The starting design is an 87-residue minibinder, largely two helices, for which the prediction finds no reliable placement on the target. That target is a UPAR/Ly6 domain-containing protein from Marmotini, possibly just one domain of it. All structures here are computed, and every verdict on binding comes from prediction, not measurement.

Target: MWLCIRRNSLWQFCLCAQHNWISLPWCYFPLVESYTCTKCTGNACQSKPETCEASQGCFNNKQQFSPPGISPTITQDKGCSSRACTPLSFSATVGTGWTFVYENRCCTGEQCNKADIQLSPVSKKENGIVCSACFSANGTFCTPQPLKCTGAETKCVEVIGKGVFNGVSFLTMSAMGCATESACNLKDINVMQTPTNIWTYCENPISASSQLTPIISSTLTSLLLLKVLL

Starting design: NKIEAAIPVLIIVKMLQYLQKKIPILELERQQLKHRIRLYDFQNPGEPPSEDQKYNKMMLKIVEMMLKIAKKMYKMFLKMLEEVLNQ

Mutated positions always belong to the binder. Each trial is built on, and compared with, the best design so far, called the reference.

## Trial 1

V13T/L28Y changes two residues in the first helix, neither with defined contacts yet. The predicted effect is strongly positive, and this becomes the reference. The binder now settles with Thr13 against target Ile216 and Thr221, and Tyr28 against target Phe141 and Pro144. An aromatic ring plausibly suits the latter pair, though the mutations cannot be credited separately.

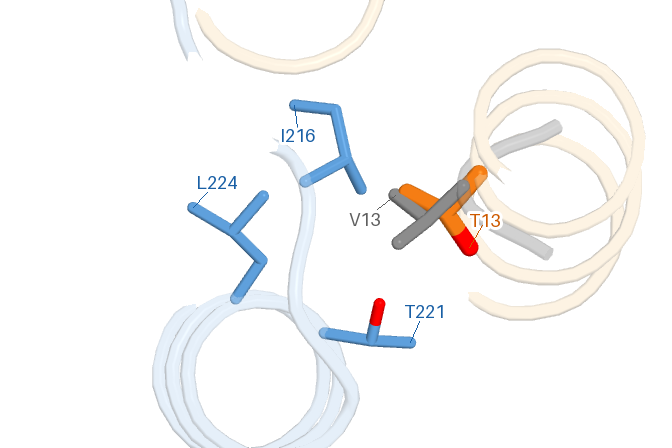
V13T near target Ile216, Thr221 and Leu224, with the old side chain gray, the new one orange and target residues blue. Dashes in these pictures mark polar contacts in a single prediction; the text goes by what most predictions agree on, which may be fewer bonds.

## Trial 2

In A5K/Q20M/Q31L/Q32E, Ala5 grazes target Val228 and both Gln31 and Gln32 lie on Phe141. Gln20 touches target Leu212 and Ile215 and hydrogen-bonds to the Ile216 backbone. The set is predicted to be harmless, and the reference stays. Met20 trades the hydrogen bond for nonpolar contact with Ile216, while Leu31 adds target Pro144, so gains and losses may cancel.

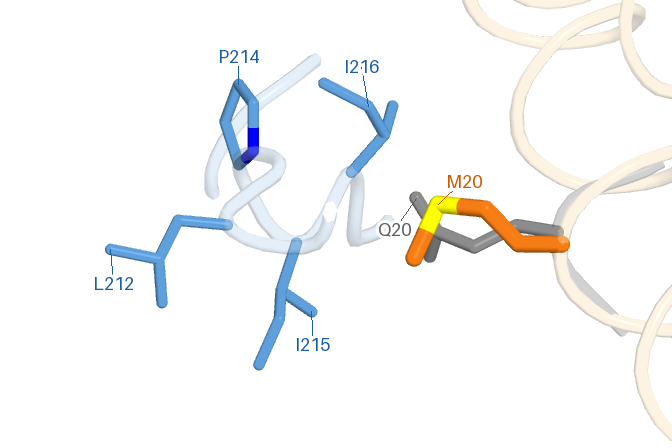
Q20M beside target Leu212, Pro214, Ile215 and Ile216.

## Trial 3

L10G/R38Y/F42W/L85N alters leucines resting on target Leu225 and Leu224, respectively. Arg38 forms salt bridges with target Glu158 and Glu203 and leans on Tyr201, while Phe42 sits among target Ile160, Gly161, Lys162, Thr172 and Trp199. Predicted affinity decreases sharply, and no reliable placement remains. Lost hydrophobic contact, lost charge pairing or crowding by tryptophan could each contribute.

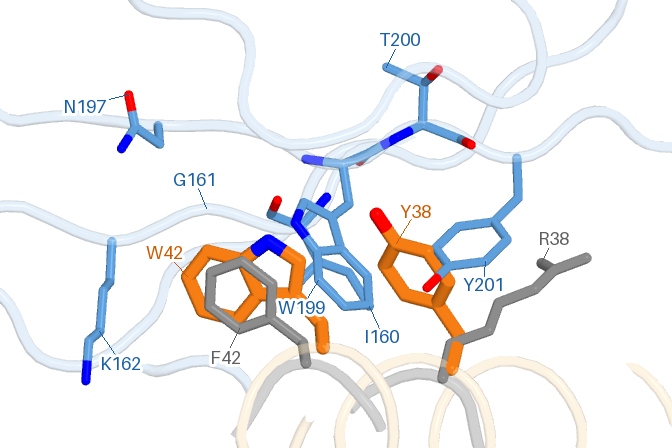
F42W and R38Y, overlaid on the earlier pose, near target Ile160, Trp199 and Tyr201.

## Trial 4

A6I/Y28V/H35M/R38Y replaces Ala6, on target Leu229, along with Tyr28, Arg38 and His35. The histidine hydrogen-bonds to target Glu158 and the backbone of Gly139 and Phe141. The combination is computed to be highly unfavorable, leaving the pose uncertain. Methionine cannot reproduce that polar network and valine has less reach than tyrosine, both plausible costs.

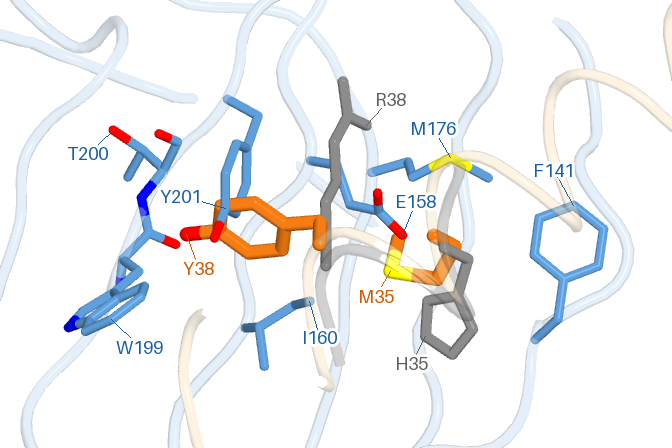
H35M and R38Y, overlaid on the earlier pose, near target Phe141, Glu158 and Tyr201.

## Trial 5

K2R/L39R/Y74F/L85V involves residues touching target Leu229, Thr172, Leu212 and Leu224, in that order. Tyr74 also hydrogen-bonds to the target's Pro214 backbone. These mutations are predicted to destabilize the complex severely, and the binder has no settled position. Phenylalanine lacks the bonding hydroxyl, and Arg39 may bring a bulky charge into tight quarters.

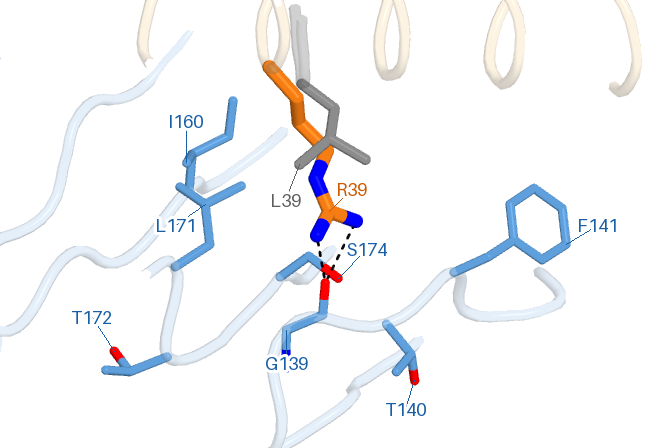
L39R near target Phe141, Ile160 and Thr172.

## Trial 6

With A5M/Q17F/Q43I/Y74N, Tyr74 changes again, as do Ala5 and Gln43, which only brush the target. Gln17 lies on target Ile216 and hydrogen-bonds to the Ser217 backbone. The predicted effect is strongly negative, with no dependable pose. Losing the glutamine's amide and the tyrosine's ring may loosen the hold on this target loop.

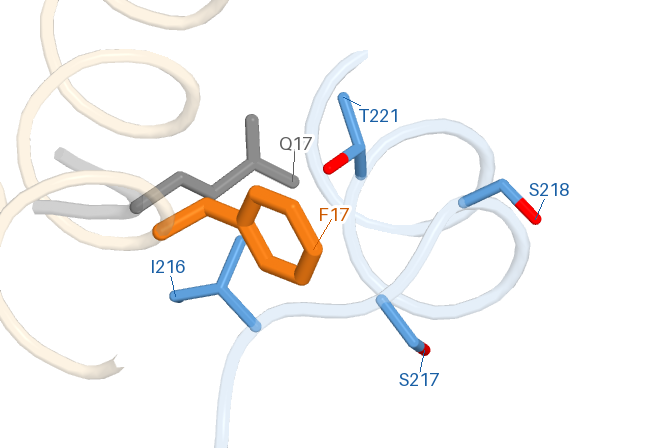
Q17F beside target Ile216, Ser217, Ser218 and Thr221.

## Trial 7

I23V/Y28P/R38W/L39A changes Ile23, on target Leu212, and Leu39, on Thr172, plus the ring at 28 and the salt-bridging Arg38. This is predicted to be very harmful, and the placement becomes unreliable. Proline in mid-helix is a natural suspect because it breaks backbone hydrogen bonding, but all four mutations give something up.

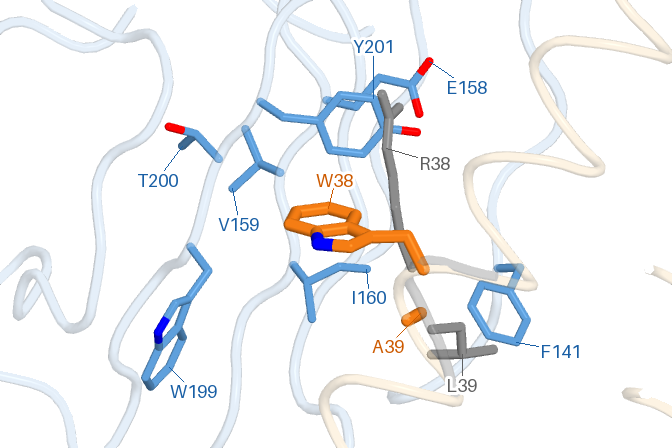
R38W and L39A near target Glu158, Ile160 and Tyr201.

## Trial 8

Y28Q/Q32E/R38N/D41E alters two neighbors of target Phe141, together with Arg38 and Asp41, which skims target Trp199. Predicted affinity decreases, although the binder stays docked. Gln28 hardly reaches target Phe141 and Pro144. Asn38 keeps a hydrogen bond to Glu158 and contact with Tyr201, but no salt bridges. Either loss could matter.

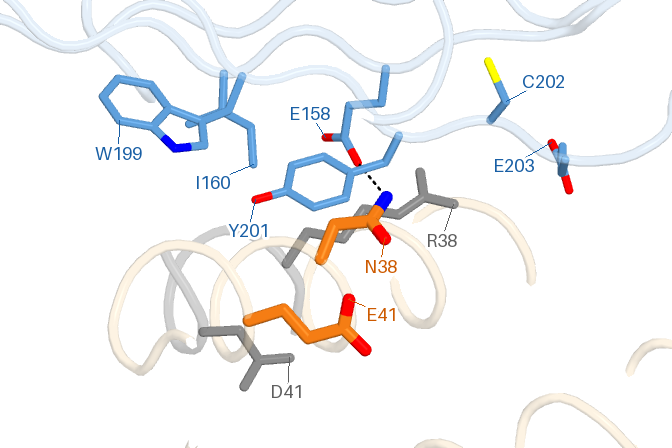
R38N and D41E near target Glu158, Trp199, Tyr201 and Glu203.

## Trial 9

K2Q/Q20K/I23V/Y28Q changes Lys2 on target Leu229, Gln20 and Ile23 on the Leu212 loop, and Tyr28 on Phe141 and Pro144. The result is computed to be unfavorable. Gln2 gains a hydrogen bond to the target's Leu230 backbone, but Lys20 loses its bond to Ile216 and Gln28 makes no lasting contact. Binder Ala6, Leu10 and Thr13 also lose contacts. Two setbacks with Y28Q suggest, without proving, that the ring matters.

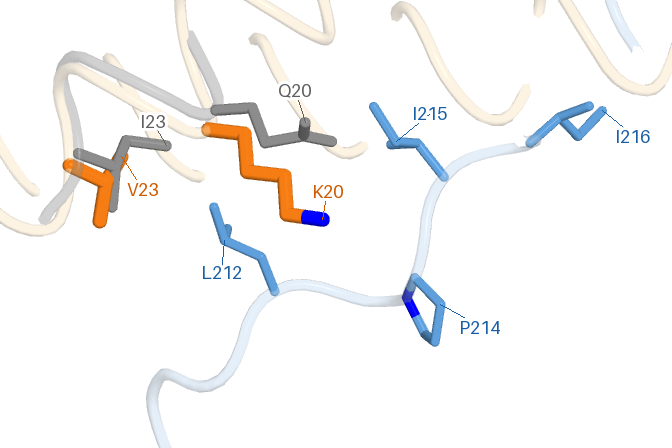
Q20K and I23V beside target Leu212, Pro214, Ile215 and Ile216.

## Trial 10

Q17R/R38W replaces the glutamine bonded to target Ser217 and the arginine paired with Glu158 and Glu203. The pair is predicted to destabilize the complex greatly, and docking is no longer well defined. Every variant with an aromatic residue at 38 has fared badly, perhaps because a bulky ring suits this acidic spot poorly, but none tests it alone.

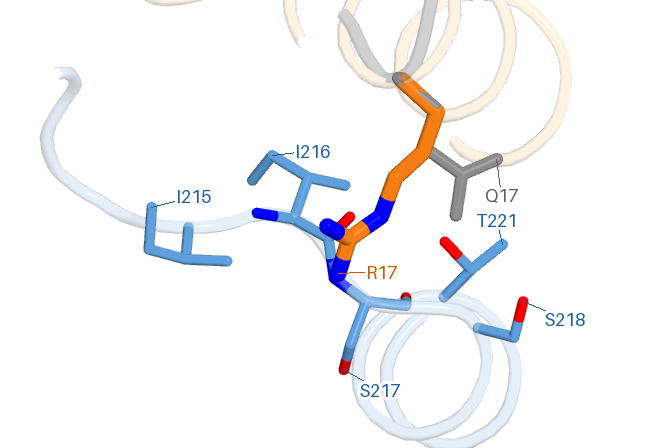
Q17R, overlaid on the earlier pose, near target Ile216, Ser217 and Thr221.

## Trial 11

L16E/R38M/P45E/L78I changes Arg38, leucines lying on target Ile216 and Pro214, and loop residue Pro45, at the edge of target Trp199. Predicted affinity decreases steeply, with no trustworthy placement. Glu16 would press a charge against a hydrophobic side chain, and Met38 cannot hydrogen-bond well to Glu158. Both are likely costs.

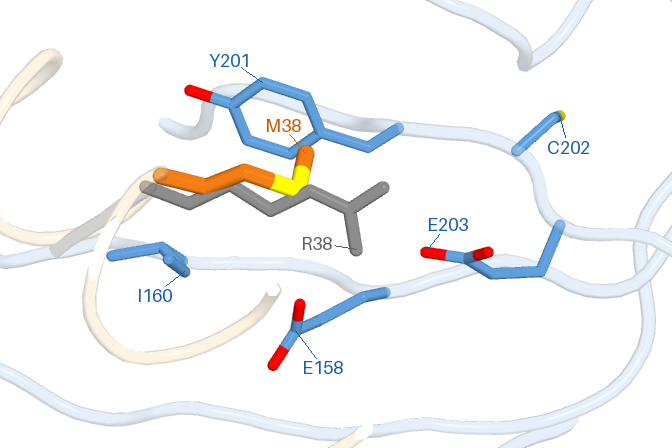
R38M, overlaid on the earlier pose, near target Glu158, Tyr201 and Glu203.

## Trial 12

Of the residues replaced in Q32E/R36Y/L67Y/K71E, only Gln32 steadily touches the target, at Phe141. The set is predicted to be helpful and becomes the reference. Tyr36 lies against Phe141 and hydrogen-bonds to its backbone, Glu71 brushes target Ser207 and Ser209, and Tyr67 makes no lasting contact. Tyr36 is the likeliest contributor, apparently outweighing losses that include Tyr74's hydrogen bond.

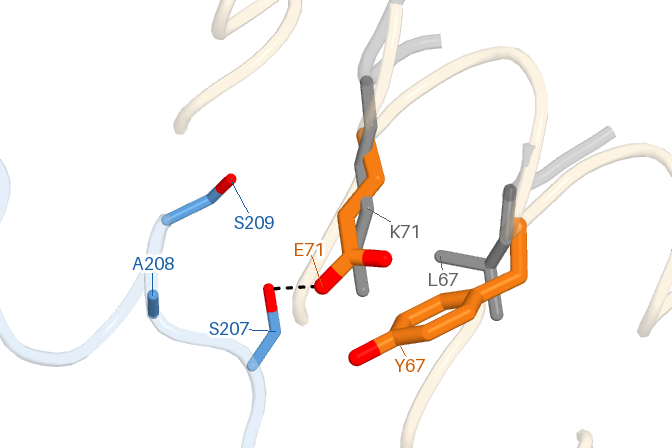
K71E and L67Y near target Ser207, Ala208 and Ser209.

## Trial 13

R38N/S50D replaces the salt-bridging arginine and a loop serine with no regular target contact. The predicted effect is strongly negative, and the pose becomes uncertain. Removing a positive charge and adding a negative one might disfavor approach to the target's glutamates. However, Asn38 stayed docked in trial 8, so the contacts do not fully explain this.

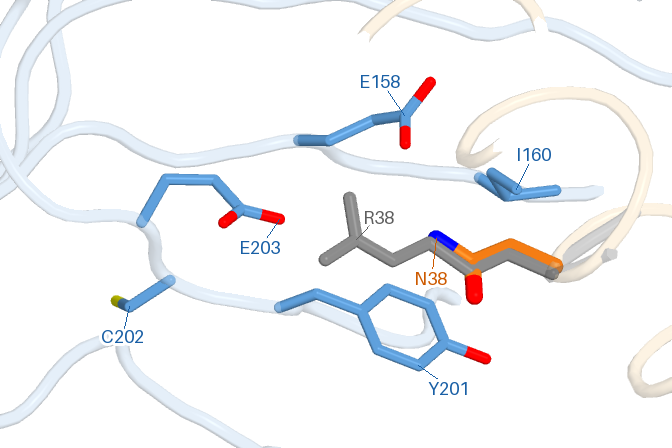
R38N, overlaid on the earlier pose, near target Glu158, Tyr201 and Glu203.

## Trial 14

L10M/K34A/Y36F/R38K changes Leu10 on target Leu225, Tyr36 on Phe141, and Lys34 and Arg38, which both pair with target Glu203. The mutations are computed to be highly unfavorable, leaving no settled pose. Lys38 preserves a positive charge, but losing Lys34's salt bridge and Tyr36's hydroxyl may be too much.

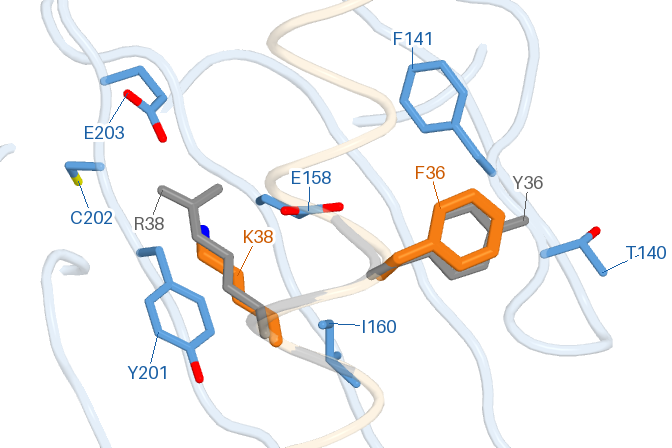
R38K and Y36F, overlaid on the earlier pose, near target Phe141, Glu158 and Glu203.

## Trial 15

N1G/E29R/Q31L/R38N combines two positions lacking stable target contact with Arg38 and Gln31, which touches target Phe141 and hydrogen-bonds to Ser132. Predicted affinity increases, making this the reference. Leu31 covers target Phe141 and Pro144, and Asn38 hydrogen-bonds to Glu158 while touching Tyr201. Binder Asp41 gains a hydrogen bond to Tyr201, and binder Arg30 reaches Ile206.

Arg38 is therefore replaceable in this setting. Arg29 makes no steady contact, but its charge may compensate, which would fit the poorer results when R38N came with added acidic residues.

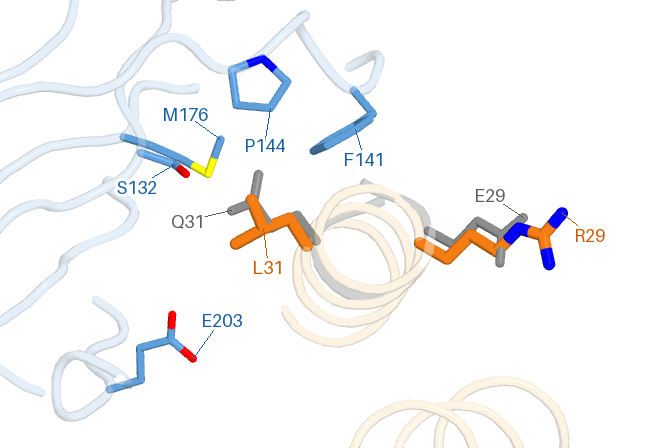
Q31L and E29R near target Ser132, Phe141 and Pro144.

## Trial 16

Q20M/E32K/Y67R/L85M changes residues now on target Ile215, Phe141, Ile206 and Leu224, respectively, with Gln20 still bonded to the Ile216 backbone. The predicted effect is neutral, so the reference stands. Met20 exchanges that bond for contact with target Pro214 and Ile216, and Lys32 still lies on Phe141. Arg67 only skims Ile206, while Met85 extends to target Lys227 and Val228. These trades may balance.

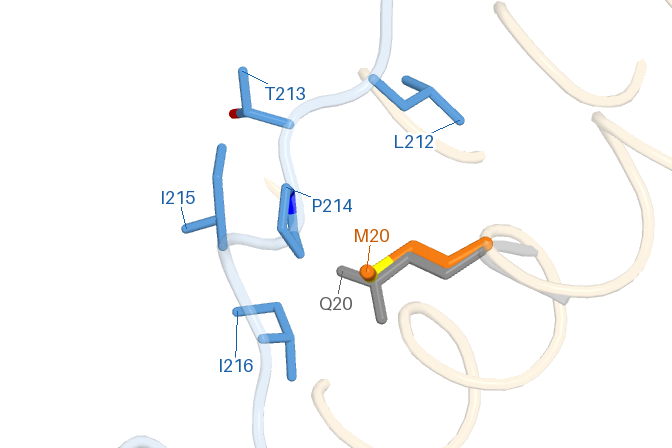
Q20M beside target Leu212, Pro214, Ile215 and Ile216.

## The resulting design

The best design comes from trial 15 and carries N1G/V13T/L28Y/E29R/Q31L/Q32E/R36Y/R38N/L67Y/K71E. It has a confidently modelled interface, and its predicted binding is far better than that of the start.

Final design: GKIEAAIPVLIITKMLQYLQKKIPILEYRRLELKHYINLYDFQNPGEPPSEDQKYNKMMLKIVEMMYKIAEKMYKMFLKMLEEVLNQ

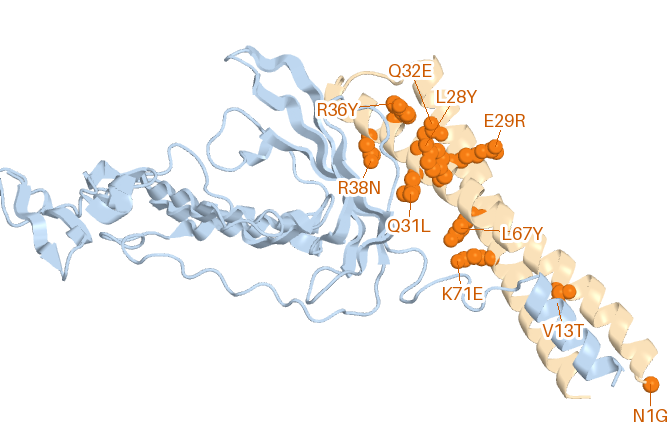
The final complex, with the target pale blue, the binder pale orange and side chains that differ from the start as orange spheres.

## What the predictions favor

Because mutations came in groups, these preferences are inferences. Around target Phe141 and Pro144, the predictions favor ring and nonpolar contact from binder Tyr28, Leu31 and Tyr36, with His35 and Tyr36 hydrogen-bonding to the loop backbone. Position 32 accepts either charge.

On the target's strands, they favor Phe42 against Ile160 and Trp199, and polar partners for the glutamates: His35 and Asn38 for Glu158, Arg30 and Lys34 for Glu203. Position 38 can be arginine or, depending on the other mutations, asparagine.

Along the target's largely hydrophobic stretch from Leu212 to Leu230, they favor nonpolar surface from binder Ala6, Leu10, Leu16, Ile23, Tyr74, Leu78 and Leu85, alongside Thr13 and a Gln17 that bonds to the backbone. Methionine appears tolerated at 20 and 85.

The changes to avoid, on this evidence, are losing the ring at 28, aromatics at 38, proline or glycine within the first helix, charges at 16 or 39, and removing the hydrogen-bonding groups of Gln17, His35, Tyr36 or Tyr74.